Shaping a nanobody against a bacterial anti-sigma factor antagonist

The target is a bacterial anti-sigma factor antagonist. Its site here is a mostly helical surface, where hydrophobic side chains lie among serines and charged residues, with neighbouring loops contributing.

Target sequence: MATVNVEQTQQGVVLKIDGRFDFNLHGEFRDAYEGALRENEPAKFIIDMAGTEYMDSSALGMLLILRDRLGCNSNRQVIVNCNKDILEILQVSNFDKLFTIQ

Starting nanobody: QVQLQESGGGLVQAGGSLRLSCAASERNSNILVRGWFRQAPGREREFLAQILWIVGLTYYAESVKDRTTISRDNAKNTVYLEMNNLNADDTGIYFCAAVEIIIRSGKPLKTYWGQGTQVTVSS

Numbering runs sequentially along each chain and follows no antibody scheme. All structures and outcomes here are computed predictions, not measurements. Each design is made from the baseline, meaning the best design so far.

The first design swaps Gln50 to Glu in the binder's CDR2, where the glutamine hydrogen-bonds to target Asn94 and the backbone of Val92. With this swap in place, the binder is predicted to bind far worse. No reliable pose emerges. Glutamate cannot donate a hydrogen bond to a backbone carbonyl, which may matter in this starting context.

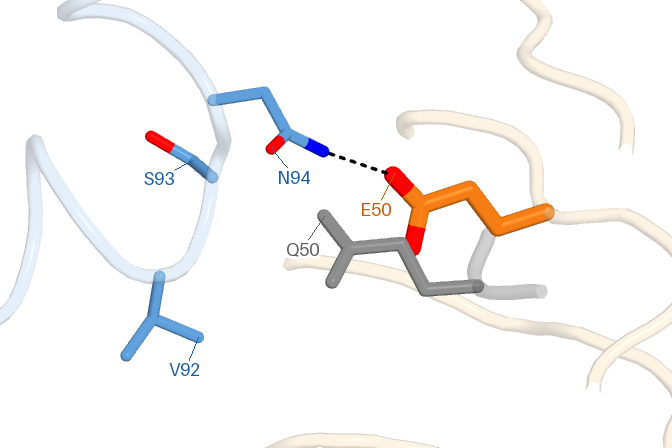
Gln50 to Glu beside target Val92, Ser93 and Asn94, with the old side chain gray, the new one orange and target residues blue. In every panel, a dashed line is a polar contact in that particular model; the text counts only contacts that most of the models share.

Next comes Arg104 to Leu in CDR3, where the arginine only grazes target Asp85. The variant is expected to bind about as strongly, and the baseline stays. Leucine finds no lasting contact, so this side chain probably contributes little.

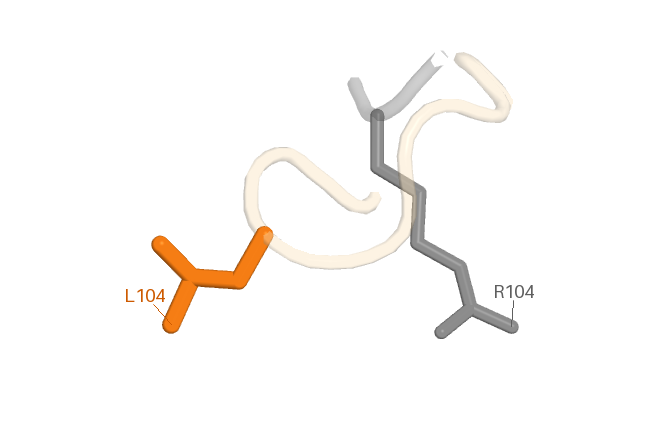
Arg104 to Leu, with the old binder laid onto the new pose.

In CDR1, Asn30 to Arg is paired with Leu32 to Gln. The asparagine brushes target Tyr54, and the leucine rests on target Ile89. The modelled pair associates far less readily than the baseline and has no dependable pose. A polar group against Ile89 is a plausible cause, though the arginine could also be responsible.

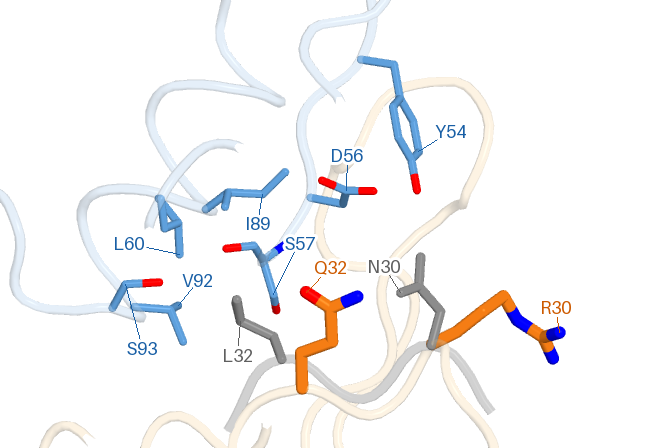
Asn30 to Arg and Leu32 to Gln, laid onto the earlier pose near target Tyr54, Ser57 and Ile89.

Another design combines Ile31 to Val in CDR1 with Tyr59 to Phe in CDR2. The isoleucine lightly touches target Ser57, while the tyrosine lies against target Asn94 and Lys97. With these swaps, predicted binding improves, and both enter the baseline. The Val31 backbone hydrogen-bonds to Ser57, and Phe59 meets target Asn94 and Leu98. Binder Val55 gains target Leu64, while Gln50 loses its bond to Asn94. A less polar ring may suit Leu98, but neither swap can be credited alone.

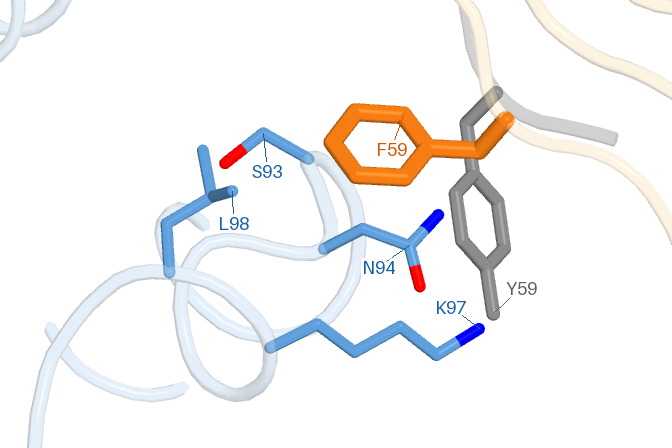
Tyr59 to Phe among target Ser93, Asn94, Lys97 and Leu98.

Leu32 to Tyr then comes with Ile54 to Thr in CDR2. The leucine now contacts target Ile89 and Val92, and the isoleucine sits against target Ser57. Computed binding is essentially unaffected, and neither swap is kept. The pose shifts, putting Tyr32 on target Ser57 and Leu60 and leaving Thr54 without a steady partner. Binder Ser29 and Asn30 take over from Val31 in bonding to Ser57, perhaps offsetting packing lost by CDR3.

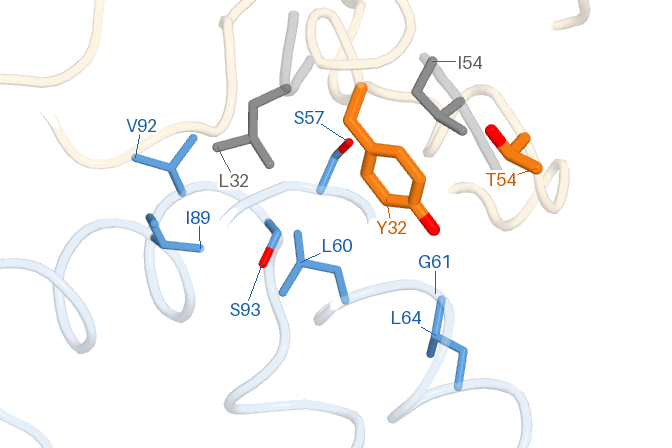
Leu32 to Tyr and Ile54 to Thr near target Ser57, Leu60, Ile89 and Val92.

Ser105 to Pro changes a CDR3 residue that has no stable contact with the target. With proline in place, the binder is predicted to bind better, and this becomes the baseline. Pro105 only skims target Asp85, but the backbone of neighbouring Gly106 now hydrogen-bonds to that aspartate. Binder Leu32 also gains target Ser93, and binder Ile101 gains Ile89. Proline restricts the backbone, so it probably helps by shaping the loop.

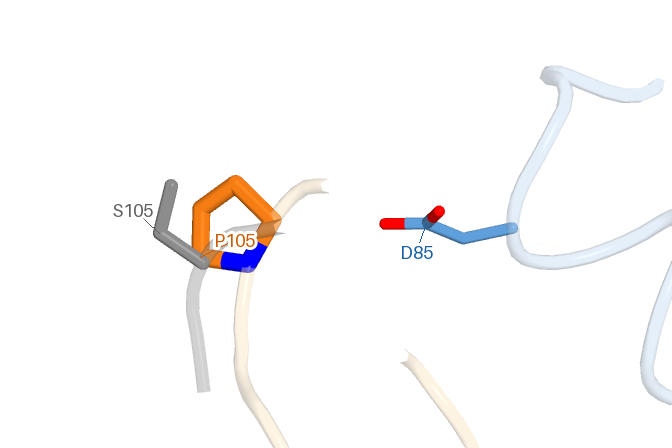
Ser105 to Pro beside target Asp85.

Gly106 to Ser alters the residue making that backbone bond to Asp85. The variant is expected to bind less strongly. The bond disappears, along with the contacts Leu32 and Ile101 have just gained. The loop may need a backbone geometry that glycine adopts more easily.

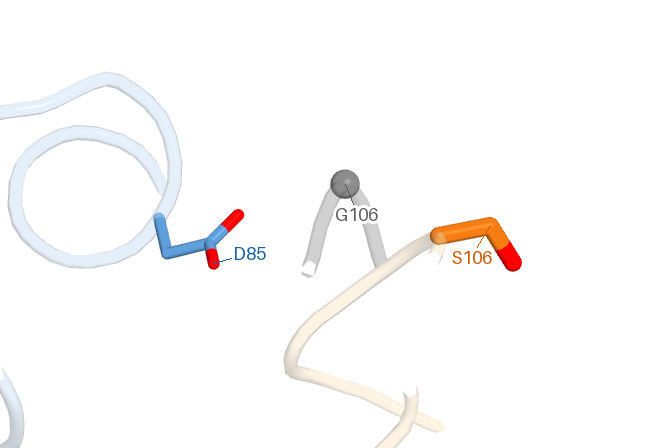
Gly106 to Ser beside target Asp85.

Still in CDR3, Ile101 to Lys accompanies Ile103 to Tyr. The first isoleucine lies against target Asp56 and Ile89, the second against target Tyr54. This design is modelled to associate far less readily, with no trustworthy pose. Placing a charge by Ile89 could be costly even with Asp56 nearby, but the swaps cannot be separated.

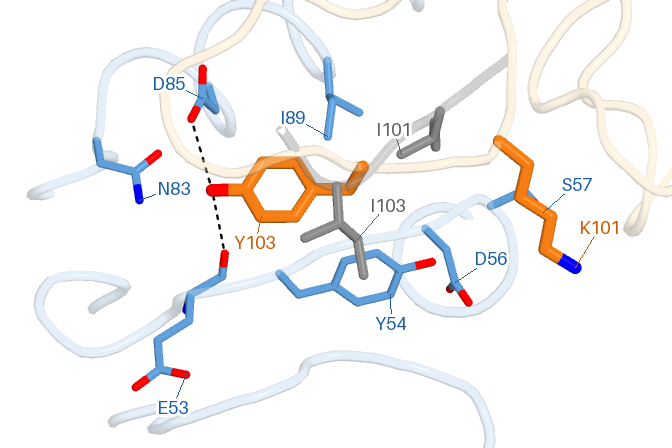
Ile101 to Lys and Ile103 to Tyr near target Tyr54, Asp56, Asp85 and Ile89.

Phe59 to Gln replaces the CDR2 ring that now spans target Asn94, Lys97 and Leu98. With glutamine, predicted binding weakens. The new residue keeps Asn94 and hydrogen-bonds to the backbone of target Ser93, but gives up Lys97 and Leu98, while binder Leu32 loses Ser93. The ring's broad packing seems worth more than the added bond.

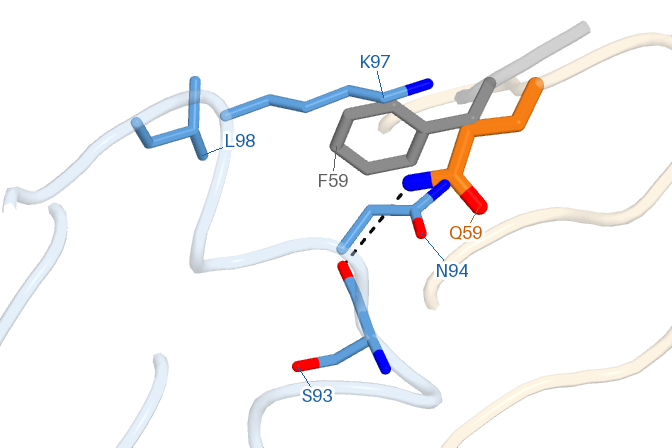
Phe59 to Gln among target Ser93, Asn94, Lys97 and Leu98.

Ile103 to Arg changes the CDR3 side chain resting on target Tyr54. Under this swap, computed binding is about the same, and the baseline stands. Arginine still lies against Tyr54, presumably through its aliphatic stem, and brings its charge close to target Arg20 without an evident net penalty.

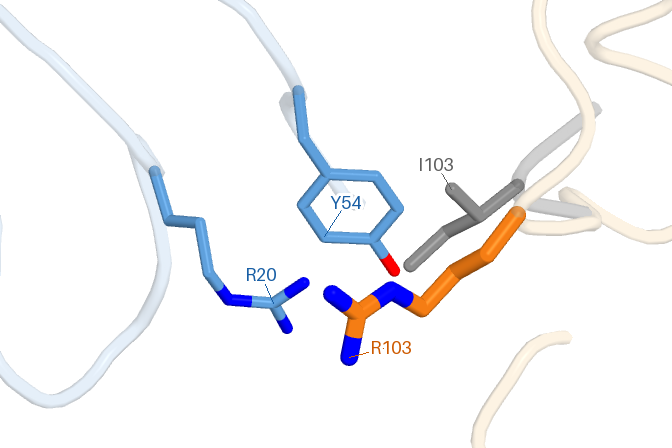
Ile103 to Arg beside target Arg20 and Tyr54.

Ile103 to Gly removes that same side chain from target Tyr54 altogether. With glycine in place, the binder is predicted to bind better, and the swap joins the baseline. Gly103 hardly reaches Tyr54, so the contacts do not explain the gain. Extra backbone freedom may let CDR3 settle more comfortably.

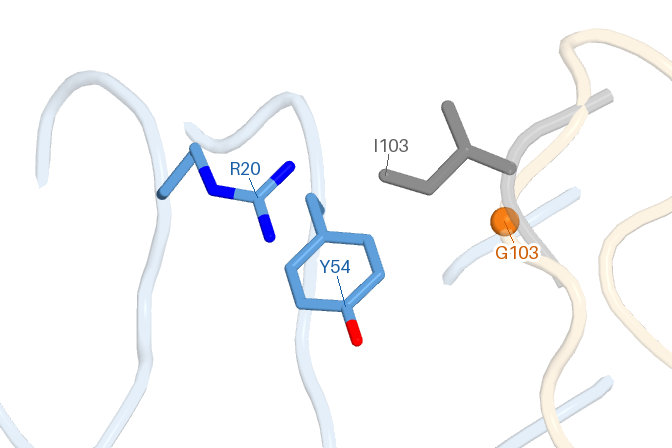
Ile103 to Gly beside target Arg20 and Tyr54.

Pro108 to Lys changes a CDR3 residue nestled against target Asp85, Glu88 and Ile89. The variant is expected to bind far less strongly. Lysine retains only Asp85, and Gly106 loses its backbone bond there, although binder Leu52 gains target Ser93. Proline's compact shape and rigidity appear to count for more than a positive charge beside these acids.

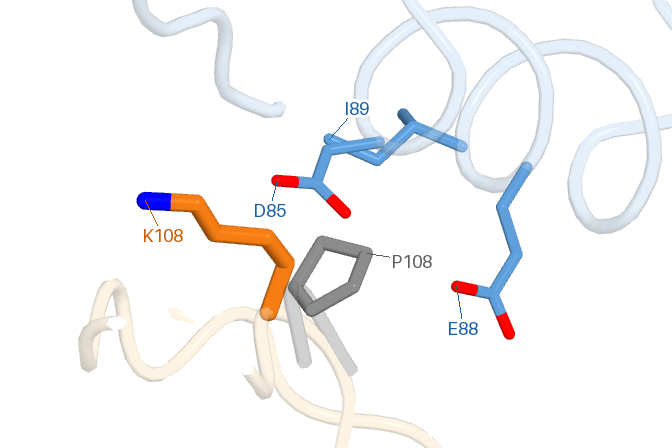
Pro108 to Lys against target Asp85, Glu88 and Ile89.

Leu52 to Val shortens a CDR2 side chain in loose contact with target Leu60, Leu64, Ser93 and Phe95. The modelled variant associates about as readily as the baseline and is not carried forward. Binder Val52 and Val33 both settle against Ser93, suggesting that a smaller hydrophobic residue serves equally well.

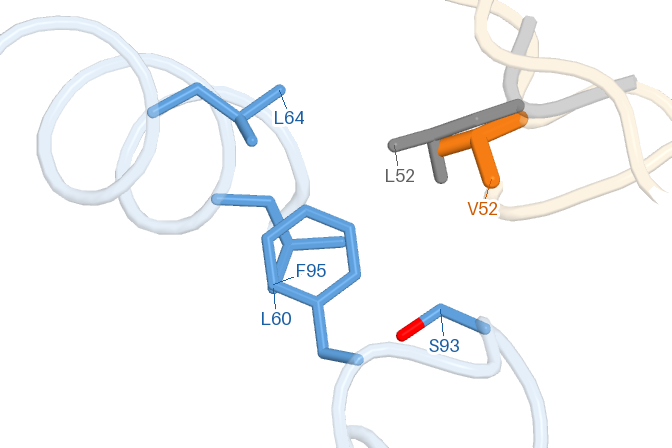
Leu52 to Val among target Leu60, Leu64, Ser93 and Phe95.

Ile54 to Phe enlarges the CDR2 residue lying on target Ser57. With the ring, predicted binding holds steady, and isoleucine stays. Phe54 only brushes Ser57, while binder Leu52 gains target Ser93 and binder Leu32 loses Ile89. These changes may roughly cancel.

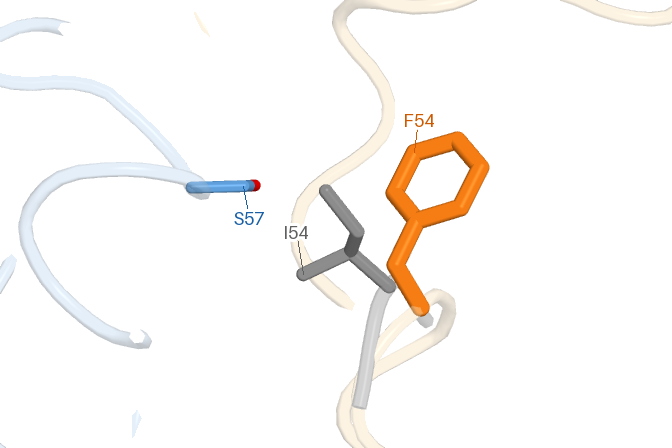
Ile54 to Phe beside target Ser57.

Gln50 to Glu and Leu52 to Val now appear together. In this baseline the glutamine bonds to the backbone of target Val92, and the leucine loosely faces the patch around target Phe95. Computed binding is essentially unaffected, so the baseline is unchanged. Glu50 hydrogen-bonds to target Asn94, and binder Val52 and Val33 again meet Ser93. Glutamate is thus tolerated here, unlike in the starting design. The smaller neighbour may give it room, but the swaps adopted since then could equally account for the difference.

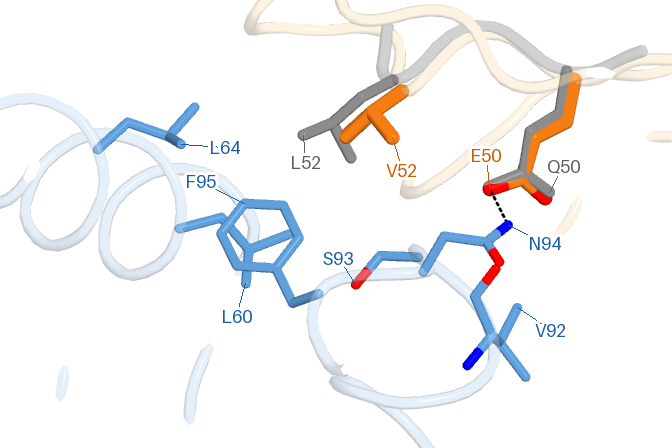
Gln50 to Glu and Leu52 to Val near target Val92, Ser93, Asn94 and Phe95.

Pro105 to Tyr replaces the CDR3 proline that skims target Asp85. With tyrosine in place, the binder is predicted to bind worse. The ring just reaches target Glu53 and binder Leu52 gains Ser93, but Gly106 loses its bond to Asp85. That bond is absent with either serine or tyrosine at 105, which supports a loop-shaping role for proline.

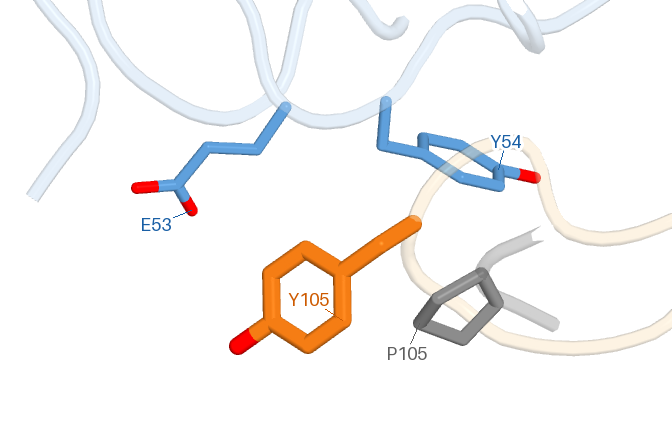
Pro105 to Tyr near target Glu53 and Tyr54, with the old binder laid onto the new pose.

Leu52 to Arg returns to the CDR2 residue lightly touching target Leu60, Leu64, Ser93 and Phe95. The variant is expected to bind far less strongly, and no convincing pose forms. This largely nonpolar patch accepts leucine or valine but probably cannot accommodate a long, charged side chain.

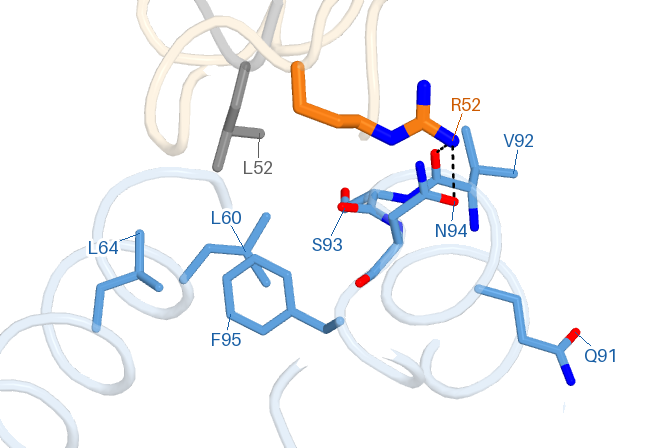
Leu52 to Arg near target Leu60, Leu64, Ser93 and Phe95.

The best design overall carries Ile31 to Val, Tyr59 to Phe, Ile103 to Gly and Ser105 to Pro. It is predicted to bind far better than the starting nanobody, with a confidently modelled interface.

Final nanobody: QVQLQESGGGLVQAGGSLRLSCAASERNSNVLVRGWFRQAPGREREFLAQILWIVGLTFYAESVKDRTTISRDNAKNTVYLEMNNLNADDTGIYFCAAVEIIGRPGKPLKTYWGQGTQVTVSS

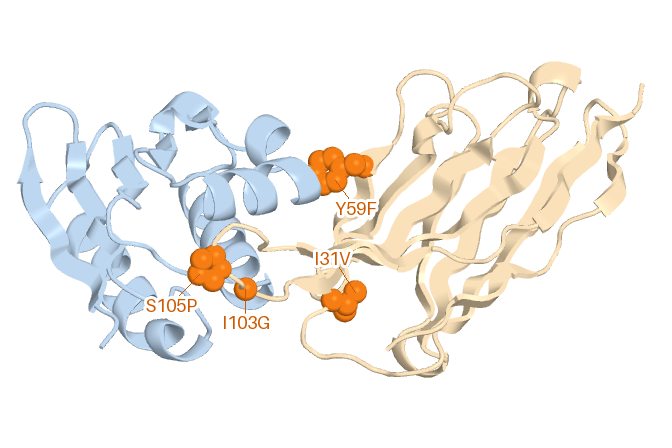
The whole final complex, with the target pale blue, the binder pale orange and side chains that differ from the start as orange spheres.

Against this target, the predictions favor mostly nonpolar packing supported by hydrogen bonds involving the backbone. Binder Leu32, Pro108 and Leu109 cover the target's helical stretch from Asp85 to Ser93. Binder Val55 and Leu57 meet target Leu64, and binder Ile101 lies on target Tyr54 and Asp56. Binder position 59 does best with an aromatic ring across target Asn94, Lys97 and Leu98. The hydrogen bonds link the binder's Val31 backbone to Ser57, its Gln50 to the Val92 backbone, and its Gly106 backbone to Asp85.

In CDR3 the predictions favor glycine at 103 and 106 and proline at 105 and 108, probably for the loop shape they allow. Binder position 52 suits a modest aliphatic side chain, while 54 and 104 tolerate the swaps tried. The changes to avoid are arginine at 52, lysine at 108, and others that cost Gly106 its bond to Asp85. Polar or charged replacements at 32 and 101 are suspect, though tested only in paired swaps, and glutamate at 50 depends on the rest of the binder.